# A helical minibinder on the sheet surface of a DUF905 protein

The surface covered by the binder was a stretch of β-sheet and adjoining loops on a DUF905 family protein from Enterobacteriaceae. It presented an exposed tryptophan and phenylalanine, bordered by arginines and by polar and acidic loop residues. All structures and binding outcomes described here were computed predictions rather than measurements.

Target sequence: MTDITQGLPIDGTLPAGTFTRRQAEATAALYINVGIEDDQHTHFRLVIRDADGQLIWRAWNFEPGAGHDLNTHLQRYGVKKR

Starting sequence of the 85-residue binder: LERYRRMVEAGGLSVGERRRIIDALENILLALQDRARTRVQREIVRDIRRLVGVARKYVGDAQTAKYAMLTIIYLLEKLMRELAQ

In silico complex, binder last:
């Protein structure tokens, strides 16, 4: 548990299951190739794209295990801004 | 599609009713997928197909099935708009 992120990833790591908009925004802000798409307020997807714009991975915020799967792909394919 | 959205948003659907809706949404996808030509259109088709799988796998989980069905409906509408251009 971290007191500064109350669910926000410090290093871009998402919670293992579902995730919030704030958490997705925090992750997207840390990675060059990560963004929020198809935002319907309560449901949206977080995507990882390659340099050519092709989807490497995506998960909707409500999917069981979405954060775990995204974290796995971020570890392999994420390009941090800093 | 609006009728399905209203049914899903209202809630209270049995597992059987959810399964019938998921099947109907997949049938709409199957009717549209042959028209998908651009990369964006094909990505939408692939995302819908994946979410049909999620909705079926979690059909017993009311919240997950609800959001999956609503998202499939949204993506089908998006695909239809993309194809209408």

In the starting model, binder helices 3 and 4 lay across target Trp60 and Phe62. Helix 3 also reached target Arg58 and Glu63, and helix 4 reached target Asp38 and Gln40. Every mutation was made in the binder, and each mutant was compared with its parent sequence, the best design up to that point.

## The loop margins and the strand face

The tyrosine 74 to alanine mutant was expected to bind more weakly than the parent sequence. On helix 4, the tyrosine had rested against target Asp38 and Gln40 and hydrogen-bonded to the aspartate. A methyl group could presumably replace neither ring nor hydroxyl, although the mutant could not be placed reliably on the target.

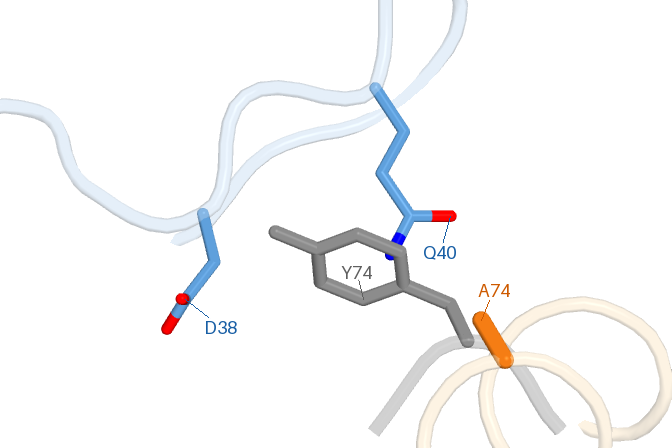
Binder tyrosine 74 (gray) to alanine (orange), with target Asp38 and Gln40 (blue). Throughout, dashed lines are the polar contacts of just the one model drawn; only those that persist from model to model count as bonds in the text.

With aspartate 47 changed to tryptophan, predicted recognition of the target was far poorer than in the parent sequence. This helix 3 aspartate had formed a salt bridge with target Arg58 and a hydrogen bond with target Trp60. The mutant's contacts were uncertain, but a bulky neutral ring probably suited this basic site badly.

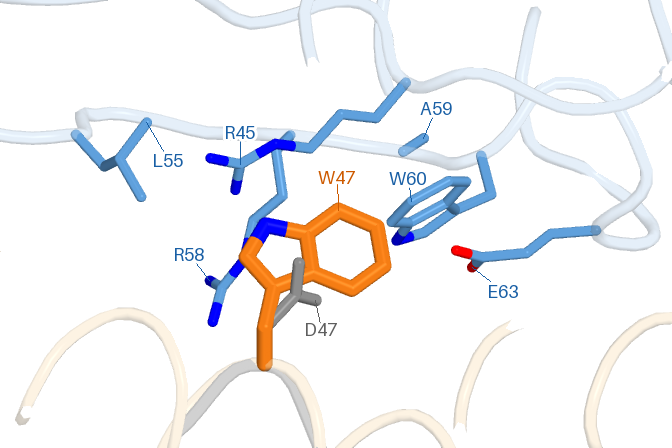
Aspartate 47 to tryptophan, superimposed on the parent's pose, with target Arg45, Arg58 and Trp60.

The threonine 64 to valine mutant behaved in the model much like the parent sequence and was not retained. Both side chains lay against target Pro64 from helix 4. Since they are similar in shape, the hydroxyl appeared to contribute little.

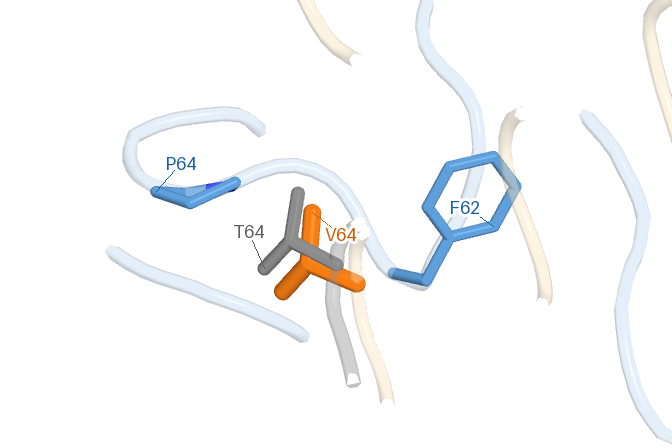
Threonine 64 to valine, beside target Phe62 and Pro64.

Mutating aspartate 47 to tyrosine was predicted to weaken binding greatly. No dependable arrangement of the complex emerged to show what replaced the bonds to target Arg58 and Trp60. Tyrosine can hydrogen-bond, so its bulk or lack of charge was the likelier difficulty.

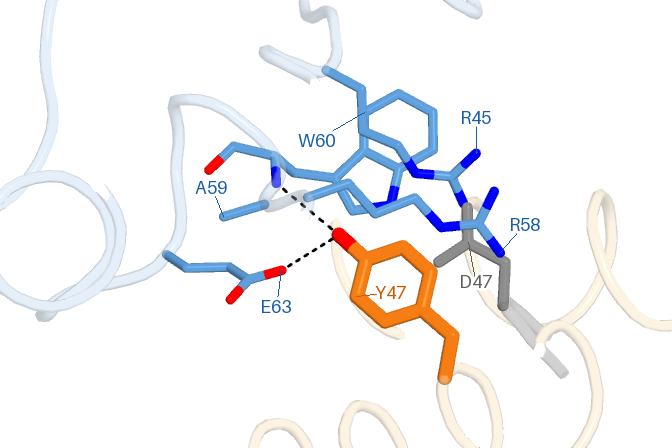
Aspartate 47 to tyrosine, with target Arg45, Arg58 and Trp60.

## The aromatic patch and its neighbours

In the tyrosine 67 to serine mutant, modelled recognition of the target was greatly improved. The helix 4 tyrosine had touched target Phe62; serine kept that contact while also meeting target His43 and hydrogen-bonding to it. The smaller residue may have let the helix settle against these loops, even though binder Arg50 now approached the like-charged target Arg58. This mutant became the parent sequence.

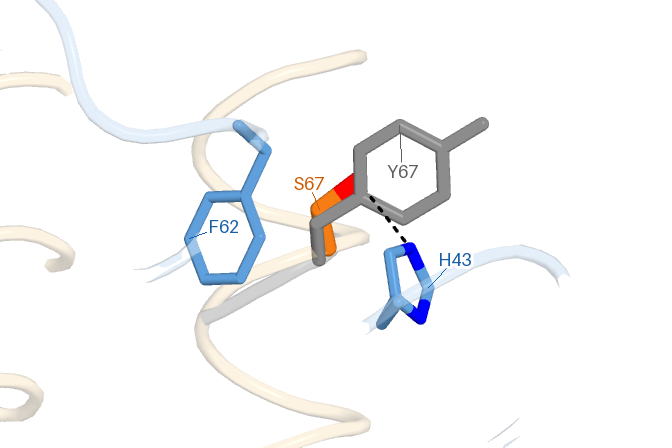
Tyrosine 67 to serine, beside target His43 and Phe62.

The serine 67 to threonine mutant behaved as a severely compromised binder in the prediction. Threonine still touched target His43 and Phe62 but lacked the hydrogen bond, perhaps because its added methyl group misdirected the hydroxyl. Two outlying links made by helix 3 in the parent also disappeared: a hydrogen bond from binder Arg39 to the backbone of target Asp52, and a salt bridge from binder Glu43 to target Arg49.

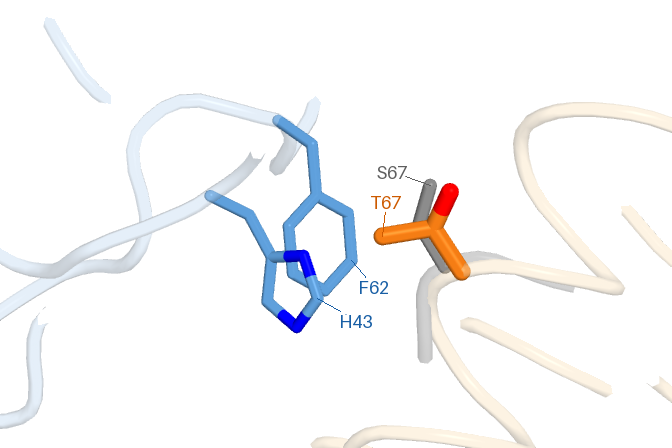
Serine 67 to threonine, beside target His43 and Phe62.

The aspartate 47 to glutamate mutant was expected to bind about as well as the parent sequence. In this parent, aspartate paired with target Arg45 and Arg58. Glutamate kept the bridge to Arg45 and the hydrogen bond to target Trp60, while the Arg58 bridge and both outlying links were lost. Charge thus seemed to matter more than exact length, and aspartate stayed in place.

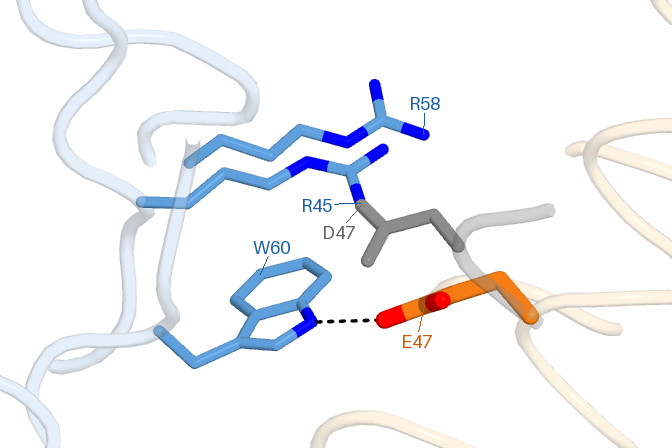
Aspartate 47 to glutamate, with target Arg45, Arg58 and Trp60.

With leucine 75 changed to isoleucine, computed recognition was poorer than in the parent sequence. Either residue reached target Trp60 from helix 4, so the contacts did not explain the difference. Branching nearer the backbone may have fitted the helix or the ring less comfortably.

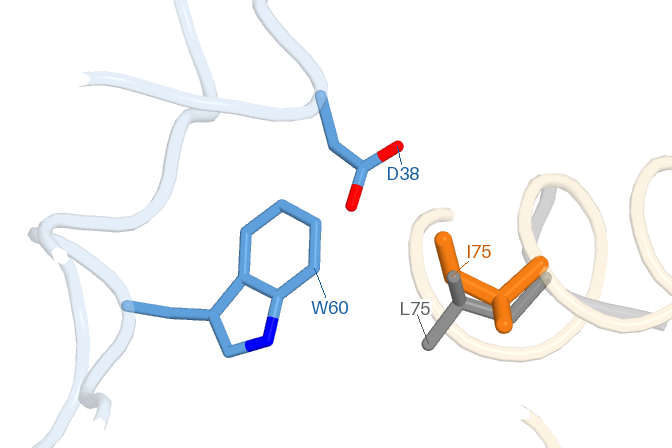
Leucine 75 to isoleucine, near target Asp38 and Trp60.

The leucine 51 to proline mutant was modelled as an impaired binder. Leucine on helix 3 had lain against target Trp60, Phe62 and Glu63, whereas proline only grazed Trp60. Binder Arg50 and Val54 gained packing against target Glu63 and Phe62, respectively, but both outlying links were lost. Proline probably left the aromatic patch less covered and may have strained the helix.

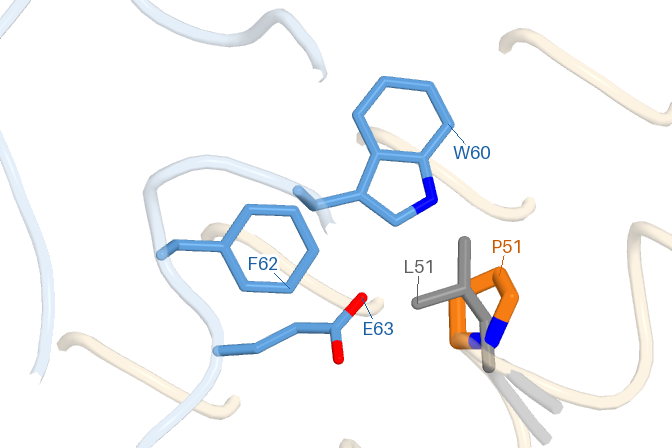
Leucine 51 to proline, with target Trp60, Phe62 and Glu63.

Mutating threonine 71 to serine was predicted to give much weaker binding. This helix 4 position remained against target Trp60 and Phe62, and serine added a hydrogen bond to target Gln40, although both outlying links were lost. The threonine methyl group may have filled space over the rings that a new polar bond could not make up for.

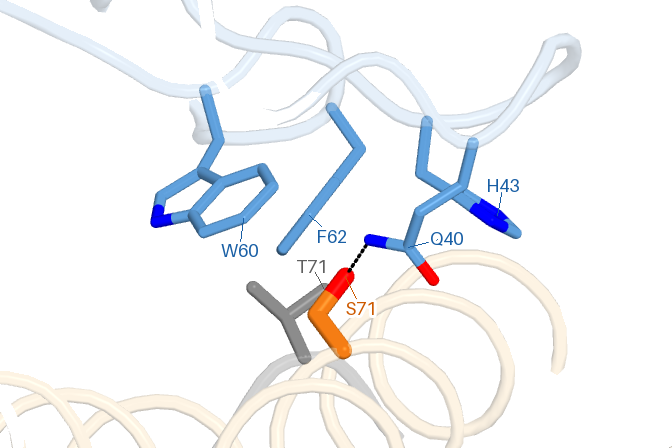
Threonine 71 to serine, among target Gln40, His43, Trp60 and Phe62.

## The surface beneath helix 3

In the arginine 50 to glutamate mutant, predicted recognition fell below that of the parent sequence. Arginine had paired with target Glu63 while lying close to the positive target Arg58. Glutamate paired with Arg58 instead, and binder Arg39 lost its bond to the target backbone. With opposite charges flanking the site, reversing the sign apparently just exchanged one compromise for another.

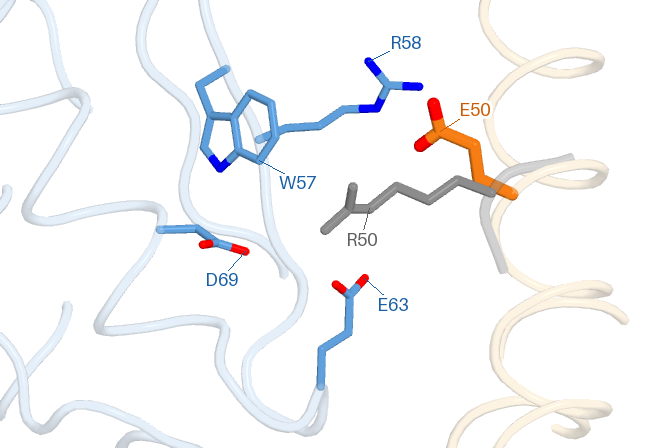
Arginine 50 to glutamate, with target Arg58 and Glu63.

The glutamate 43 to phenylalanine mutant behaved in the model as a much poorer binder. The ring lay against target Arg45, Leu55 and Arg58, but the salt bridge to target Arg49 was gone, as was the bond from binder Arg39 to the target backbone. Nonpolar contact seemed an inadequate substitute for charge pairing among these arginines.

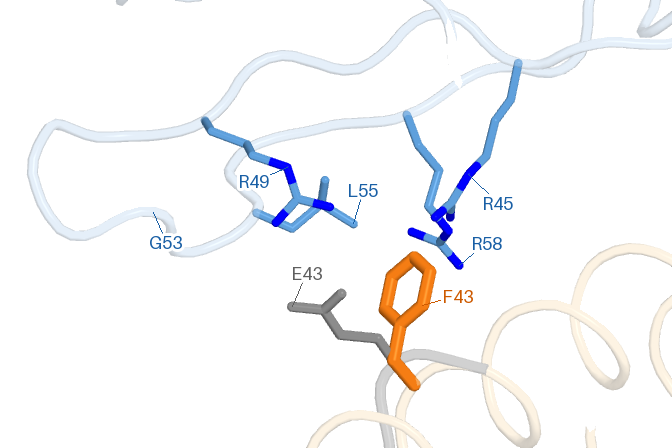
Glutamate 43 to phenylalanine, among target Arg45, Arg49, Leu55 and Arg58.

The aspartate 47 to phenylalanine mutant was expected to bind far more weakly than the parent sequence. It lacked the carboxylate that had engaged target Arg45, Arg58 and Trp60, and its position on the target was unresolved. Together with the other aromatic replacements, this suggested a need for an acidic side chain.

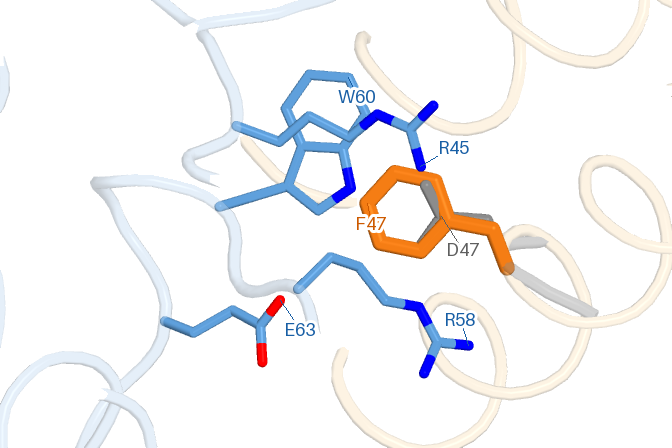
Aspartate 47 to phenylalanine, superimposed on the parent's pose, with target Arg45, Arg58 and Trp60.

With leucine 51 changed to tyrosine, modelled recognition was reduced. Tyrosine preserved the contacts with target Trp60, Phe62 and Glu63 and added a hydrogen bond to Glu63, yet both outlying links disappeared. The larger ring may have shifted helix 3 at the expense of more distant interactions.

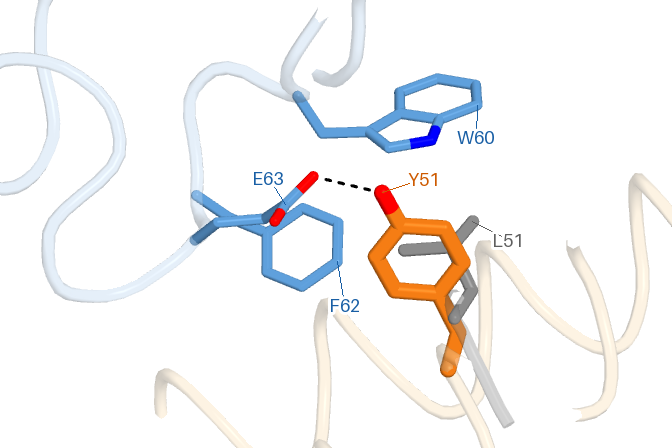
Leucine 51 to tyrosine, with target Trp60, Phe62 and Glu63.

The arginine 50 to histidine mutant behaved as an improved binder in the prediction. Histidine rested against target Arg58 and Glu63, replacing the salt bridge to Glu63 with a hydrogen bond. Being largely neutral, it plausibly relieved the repulsion from Arg58 while keeping a polar partner. Binder Glu43 gained a bridge to target Arg45, although binder Glu43 and Asp47 now lay near the acidic target Glu37 and Asp38, respectively. This mutant became the parent sequence.

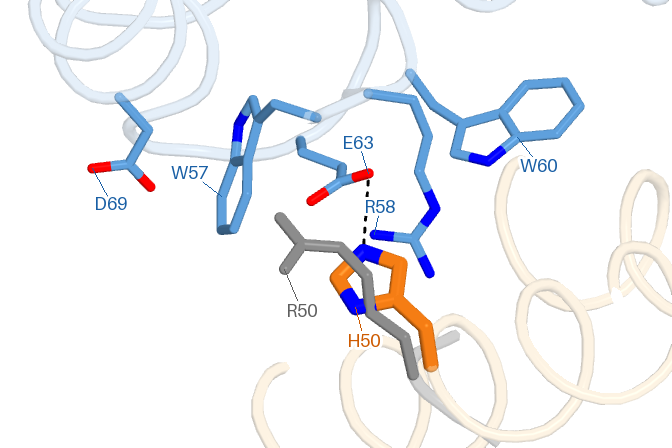
Arginine 50 to histidine, with target Arg58, Trp60 and Glu63.

Mutating histidine 50 to lysine was predicted to weaken binding. Lysine restored a salt bridge to target Glu63 but gave up the packing against target Arg58. Among other shifts, binder Arg39 moved its hydrogen bond from target Asp52 to target Gln54. A compact neutral ring apparently suited this mixed-charge site better than a flexible cation.

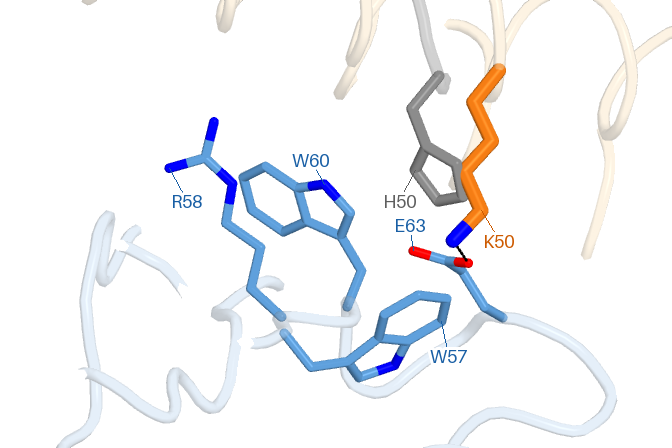
Histidine 50 to lysine, with target Arg58, Trp60 and Glu63.

## The target's Phe62 loop and arginine cluster

In the alanine 68 to tryptophan mutant, computed recognition was far poorer than in the parent sequence. Alanine on helix 4 had sat directly against target Phe62. No trustworthy complex was obtained for the mutant, possibly because an indole could not fit where the helix came so close.

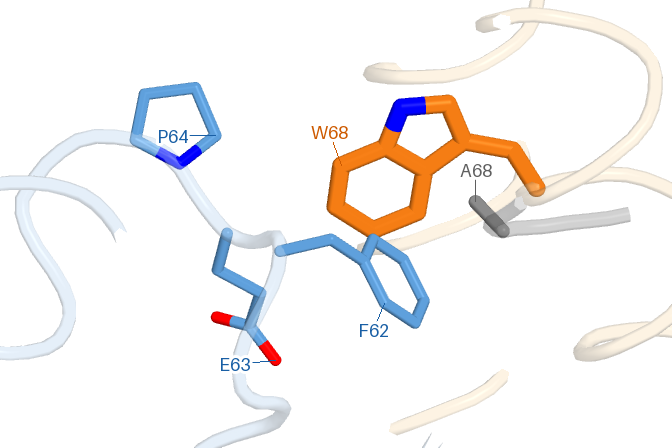
Alanine 68 to tryptophan, beside target Phe62, Glu63 and Pro64.

The glutamate 43 to glutamine mutant was modelled as a greatly weakened binder. Glutamate had bridged target Arg45 and Arg49 and touched target Leu55, whereas glutamine merely brushed target Arg58. Binder Arg39 also lost its hold on target Asp52 and Gln54. Because glutamine is nearly the same size as glutamate, the result pointed to the negative charge itself.

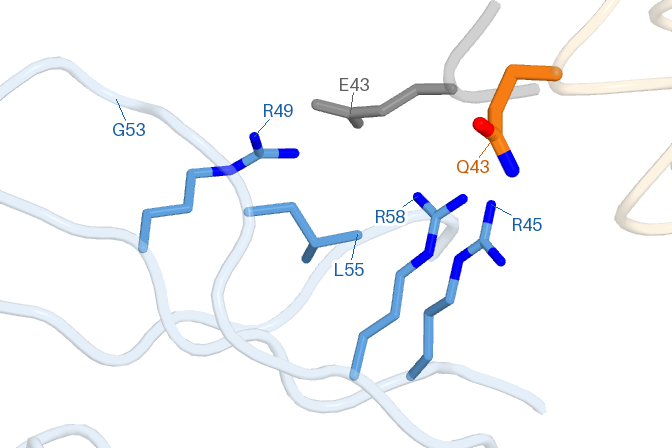
Glutamate 43 to glutamine, among target Arg45, Arg49, Leu55 and Arg58.

The alanine 68 to isoleucine mutant was expected to bind much more weakly than the parent sequence. Isoleucine still met target Phe62, but the links from binder Arg39 to target Asp52 and from binder Glu43 to target Arg45 were lost. As with tryptophan, extra bulk probably prevented close seating of the helix.

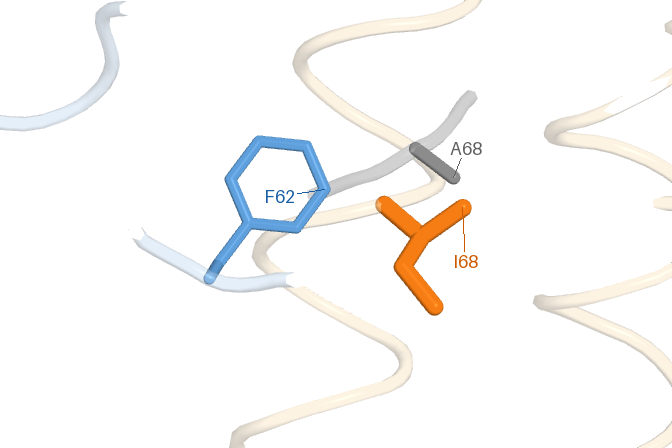
Alanine 68 to isoleucine, beside target Phe62.

## The interface as a whole

The best design carried two mutations, tyrosine 67 to serine and arginine 50 to histidine. It was predicted to bind far better than the starting sequence, and its interface was modelled with confidence.

Final sequence: LERYRRMVEAGGLSVGERRRIIDALENILLALQDRARTRVQREIVRDIRHLVGVARKYVGDAQTAKSAMLTIIYLLEKLMRELAQ

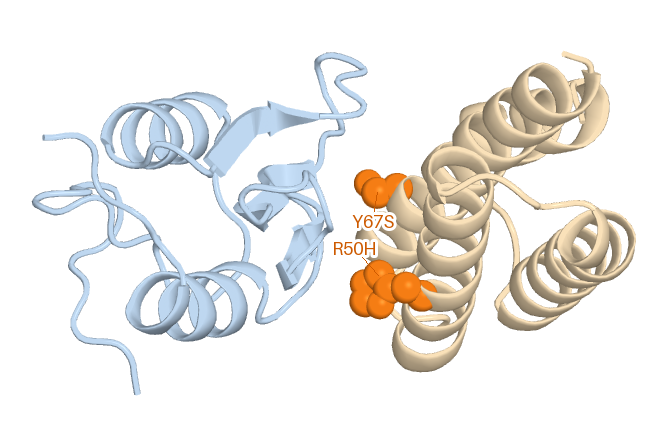
The final complex, with the target pale blue, the binder pale orange, and the mutated binder residues His50 and Ser67 as orange spheres.

On helix 3, the predictions favored acidic residues at binder positions 43 and 47, facing target Arg45, Arg49 and Arg58, with either aspartate or glutamate serving at 47. At binder position 50, between target Arg58 and Glu63, histidine was preferred to the charged residues tried. Target Trp60 and Phe62 were best covered by the modestly sized binder residues Leu51, Ala68, Thr71 and Leu75. At the margins, the predictions favored a small hydrogen-bonding serine at binder position 67, facing target His43, and tyrosine at 74, facing target Asp38, while position 64 accepted threonine or valine.

The changes to avoid, according to the predictions, were removing either acidic charge, enlarging the side chain at binder position 67 or 68, trimming it at 71 or 74, and placing proline or tyrosine at 51 or isoleucine at 75. An added hydrogen bond was no assurance of better predicted binding when the side chain that supplied it changed the fit over the aromatic patch.